The target is a periplasmic protein from Neisseriaceae.

Target sequence: MKKALFVLLTASALFANAADKEPQIQSNSSSVTDNAFINSIAAASIGMGAKEPLAISETQANGKQTLIVSGSNGTTCRIPVANNHMTGISCK

Starting minibinder: SNENEKLFNFLVQVKKLSPEDAKVVLEAIKEKIGDNKELKSLVEDMVEILFDPKKFKSAEEGAEYLKKKYGGKFDELIELFFNILQ

Every structure and binding effect described here is inferred by computation, not observed in an experiment.

We begin with N9W+D21L. The binder's N9, in helix 1, hydrogen-bonds to the backbone of target I46, while D21, in helix 2, hydrogen-bonds to target S40 and rests against M86. Predicted affinity falls sharply, and the starting design remains the incumbent. No reliable pose emerges. Trading polar side chains for greasy ones probably costs those hydrogen bonds, though either swap could be responsible.

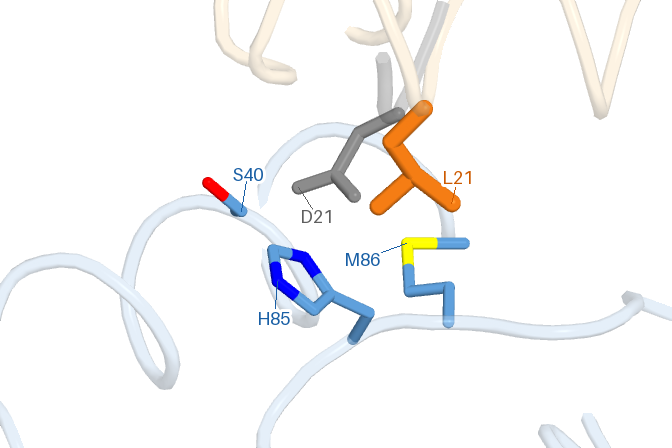
D21L overlaid on the earlier pose near target S40, H85 and M86, with the old side chain gray, the new one orange and target residues blue. These views use one predicted model apiece and draw its polar contacts as dashes; some don't hold up in repeat predictions, and the text doesn't count them.

Next comes N9F+F10L, which changes the same asparagine and its neighbor, a phenylalanine that grazes target G47 and M48. This variant underperforms badly in silico. The binder shifts, L10 settles against target G47, and helix 1 picks up contacts with target A11, F15 and A18. F9 only brushes G47 and cannot donate a side-chain hydrogen bond, a loss the new contacts may not repay.

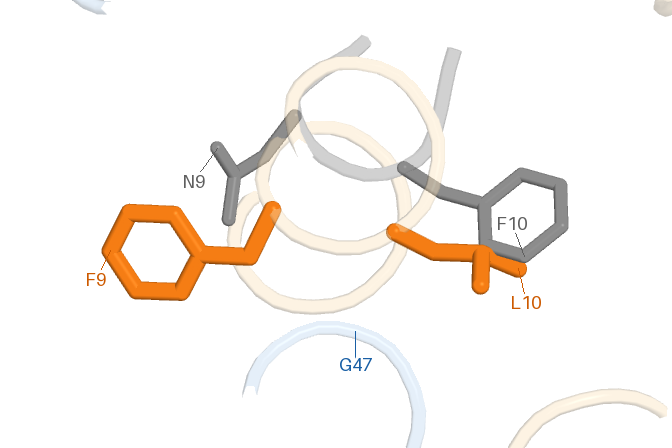
N9F and F10L beside target G47, with the old binder overlaid on the new pose.

In K16E+A28L, the outgoing lysine of helix 1 hydrogen-bonds to the backbone of target K21 and lies against A43. The alanine, in helix 2, just reaches target I89. The pair is expected to hurt greatly, and the binder cannot be placed with confidence. Glutamate cannot donate the bond that lysine does, and leucine may crowd a small space.

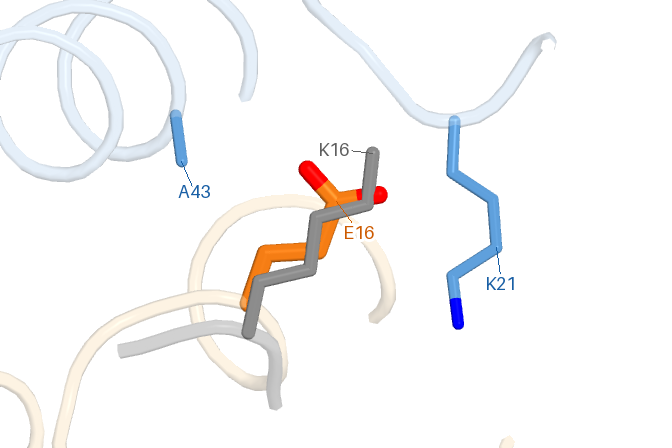
K16E overlaid on the earlier pose near target K21 and A43.

Now consider Q13N+L17M. The binder's Q13 lies across target A43, I46 and G47, and L17, in the loop after helix 1, covers target S40 and A44. Predicted affinity falls. The pose moves, yet both new residues keep the old partners, and M17 also reaches target M86. These contacts do not explain the decline.

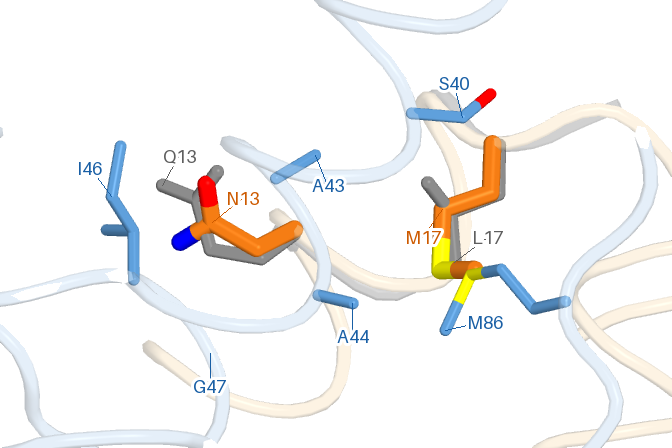
Q13N and L17M among target S40, A43, A44, I46, G47 and M86, with the old binder overlaid on the new pose.

F10Y+D21I revisits the light touch on target G47 and M48 and the hydrogen bond to target S40. In silico, it underperforms the incumbent by a wide margin. Y10 bonds to the backbone of target G47, but I21 can only lean on S40 and M86. The pose shifts, and binder V24 leaves target M86 and T87. Removing the aspartate may have loosened helix 2 from that loop.

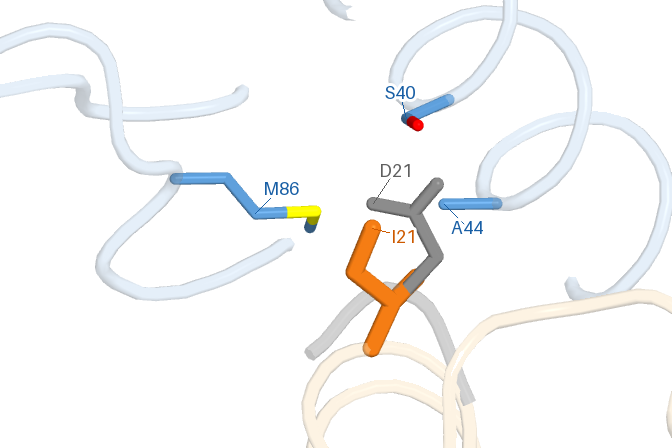
D21I near target S40, A44 and M86, with the old binder overlaid on the new pose.

E5M+D21S pairs a helix 1 position that has no lasting target contact with another change to the aspartate facing target S40 and M86. This is expected to hurt. M5 finds no steady partner, and S21 makes only glancing contact with M86. Serine is polar but apparently too short to stand in for aspartate.

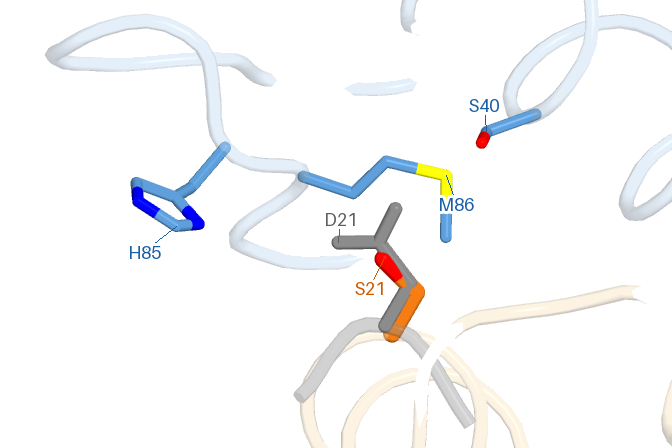
D21S near target S40, H85 and M86.

K16I changes only the lysine that meets target A43 and the K21 backbone. Predicted affinity falls steeply. I16 holds no steady contact with the target, and here we can assign the loss to one swap. A short, branched hydrocarbon probably lacks both the reach and the hydrogen-bond donor this site calls for.

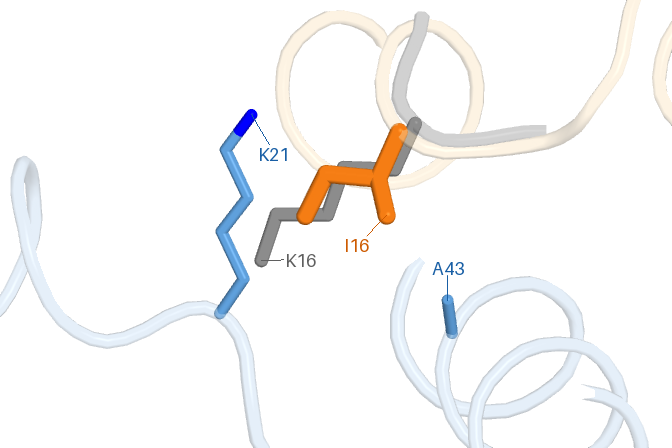
K16I near target K21 and A43.

Q13N+V25E shortens the glutamine over target A43, I46 and G47 and replaces a helix 2 valine that skims target A44, M86 and I89. The variant underperforms severely in silico, with no dependable pose. A charge pushed toward those nonpolar residues is a plausible cause, since it would shed water without finding a partner.

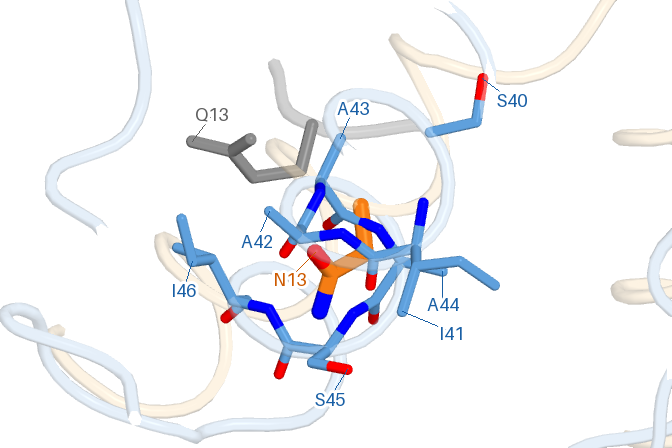
Q13N overlaid on the earlier pose beside target residues S40 through I46.

With N9Y+Q13E, we alter both the bond to the target I46 backbone and the glutamine packed alongside it. Predicted affinity falls. Y9 loses the bond and merely grazes target G47, while E13 keeps I46 and G47 but leaves A43. An aromatic ring again seems a poor substitute for N9, although the new charge may contribute.

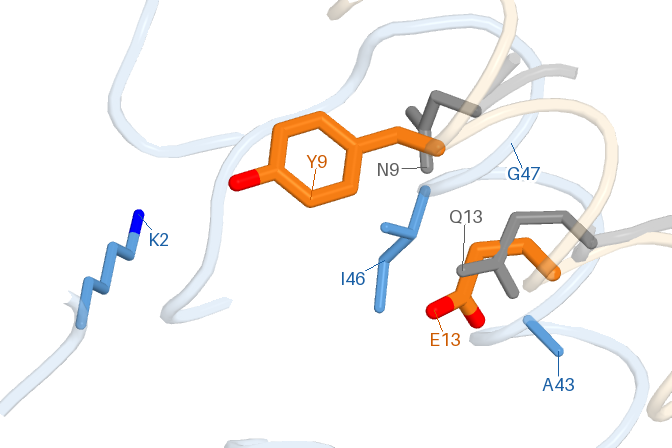
N9Y and Q13E near target K2, A43, I46 and G47.

F10M+L85F works around target M48, which the binder's F10 brushes and L85, in helix 5, presses against. The combination is expected to hurt. F85 keeps M48, M10 meets target G47 and G49, and helix 1 gains other contacts as the pose moves. However, binder Q13 leaves target G47 and V24 leaves T87, so the gains may come at the expense of better packing.

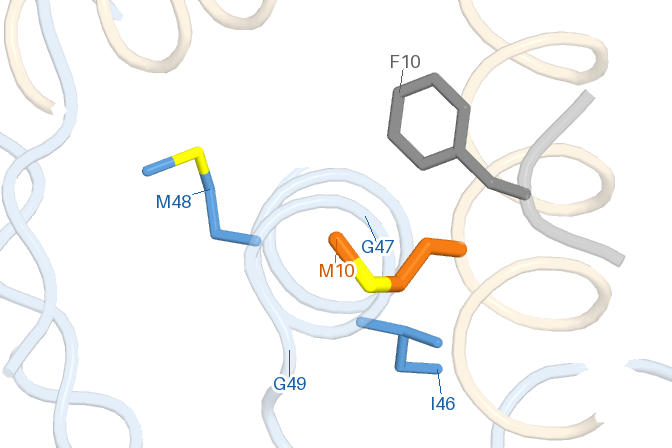
F10M beside target I46, G47, M48 and G49, with the old binder overlaid on the new pose.

N2L+Q13N changes a residue at the start of helix 1, with no steady target contact, along with the glutamine over target A43, I46 and G47. It outperforms the starting design in silico and becomes the incumbent. L2 makes no lasting contact, N13 keeps A43 and I46, and binder V12 now reaches target A19. Since Q13N also appears in two losing variants, their other swaps may have done the harm, but we cannot credit it alone here.

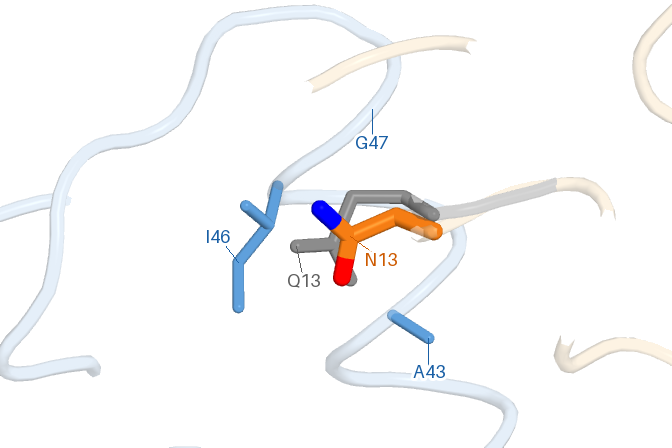
Q13N beside target A43, I46 and G47.

In I29K+N36D, the isoleucine of helix 2 rests on target M48, while the asparagine sits in a binder loop without a steady partner. Predicted affinity falls far below the incumbent's. No trustworthy pose results. The likelier culprit is lysine, which puts a charge where a hydrophobic side chain met methionine.

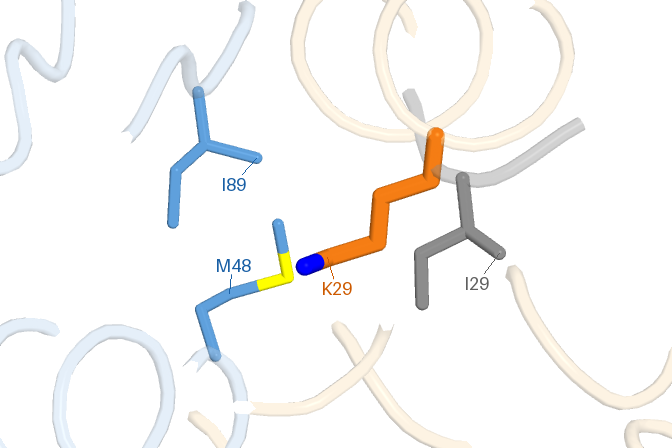
I29K overlaid on the earlier pose near target M48 and I89.

Q86V replaces the binder's last residue, which hydrogen-bonds to target T75 in the incumbent. The swap is expected to hurt. V86 lies against target K92 instead, and that packing apparently does not make up for the polar contact.

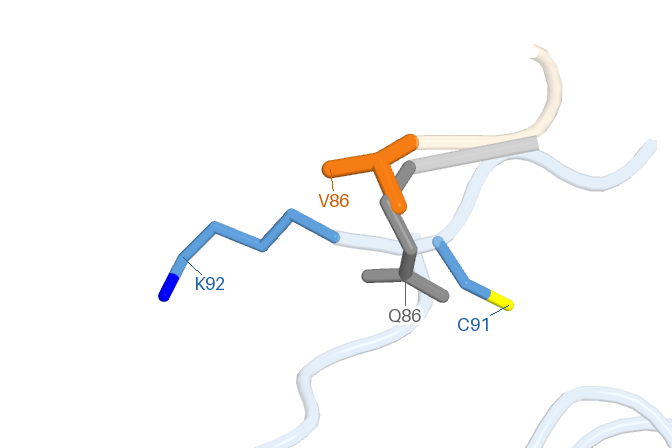
Q86V near target C91 and K92, with the old binder overlaid on the new pose.

F82V trims a helix 5 ring that only just reaches target G47. Predicted affinity rises, and this variant takes over as the incumbent. V82 has no steady target contact, but the binder resettles: E5 forms a salt bridge with target K51, and V25 packs against target A44 and M48. Meanwhile, N9 loses its bond to target I46, F10 leaves G47 and V12 leaves A19. The benefit is probably indirect, with the smaller side chain allowing a different fit.

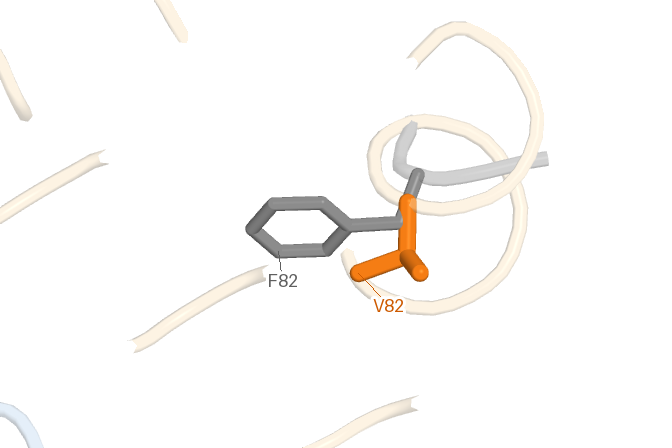
F82V, with the old binder overlaid on the new pose and no target residue close enough to draw.

V12A+N83V changes positions in helices 1 and 5, neither in steady contact with the target at this stage. The variant outperforms the incumbent in silico and replaces it. A12 still has no lasting partner, and V83 lightly touches target F15. The binder adopts a different pose, with F8 and L80 against F15 and N9 bonded to I46 again. That rearrangement may explain the gain, but we cannot divide it between the swaps.

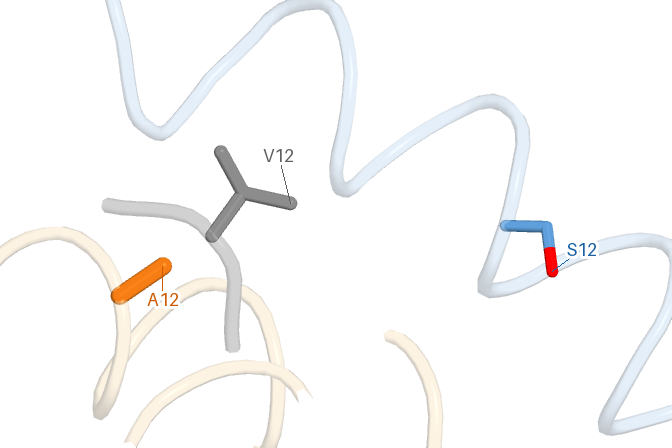
V12A near target S12.

K16R+L80I alters the lysine, now bonded to the backbones of target A18 and K21 and resting on A43, and the helix 5 leucine on target F15. The expected effect is to hurt, and heavily. R16 keeps K21 and A43 and adds P23 but loses A18, while I80 comes away from F15. As the pose shifts, binder N9 and F10 lose their hold on target I46, G47 and M48. Even conservative swaps change shape, which this fit may not tolerate.

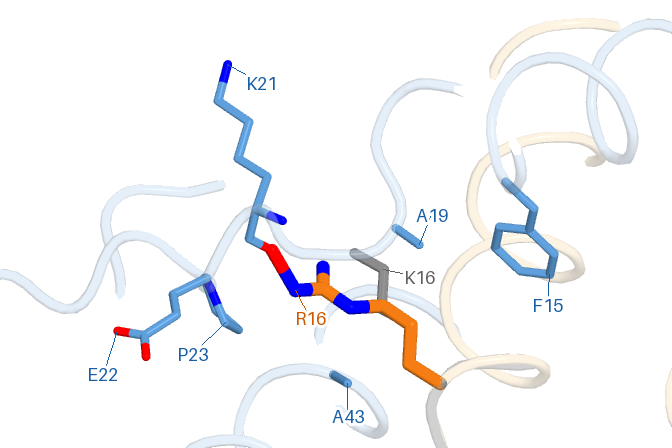
K16R near target F15, A19, K21, P23 and A43, with the old binder overlaid on the new pose.

A28V enlarges a helix 2 alanine that now sits against target M48. Predicted affinity falls. V28 keeps M48 and adds I89, but binder F10 loses target G47 and M48, and V24 loses M86. The extra bulk seems to wedge neighboring contacts apart.

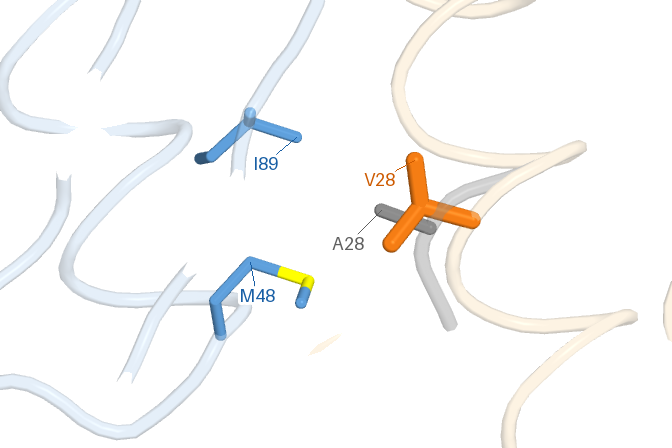
A28V beside target M48 and I89.

The best design overall therefore carries N2L+V12A+Q13N+F82V+N83V. It far outperforms the start in silico, and its interface is predicted with confidence.

Final design: SLENEKLFNFLANVKKLSPEDAKVVLEAIKEKIGDNKELKSLVEDMVEILFDPKKFKSAEEGAEYLKKKYGGKFDELIELFVVILQ

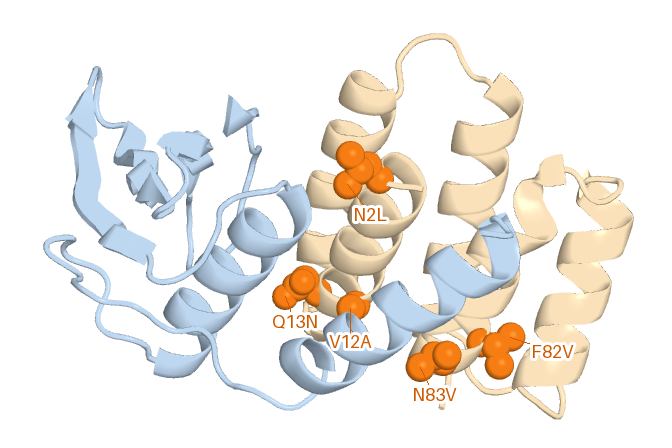
The final complex, with the target pale blue, the binder pale orange and side chains that differ from the start shown as orange spheres.

So what does this target want? The predictions favor well-placed polar groups facing its exposed backbone. The clearest case is binder K16, reaching target A18 and K21, where isoleucine alone is very costly. They also favor N9 for target I46 and D21 for the M86 region. Every variant replacing either fares worse, although each carries a second swap, and one improved design does without the N9 bond.

Around these, the predictions favor snug, largely nonpolar packing. Binder F10, V25, A28, I29 and K32 surround target M48, with position 28 best kept small. N13 lies over target I46 and G47, L17 covers S40, V24 meets M86 through G88, and F8 and L80 rest on F15. Away from direct contact, valine is preferred to phenylalanine at binder position 82, perhaps because it changes how the helices settle.

The models argue against aromatics at binder position 9, greasy replacements at 16 or 21, and probably charges at 25 or 29. They also caution against adding bulk just to touch more of the target, because new contacts here often come with the loss of existing ones.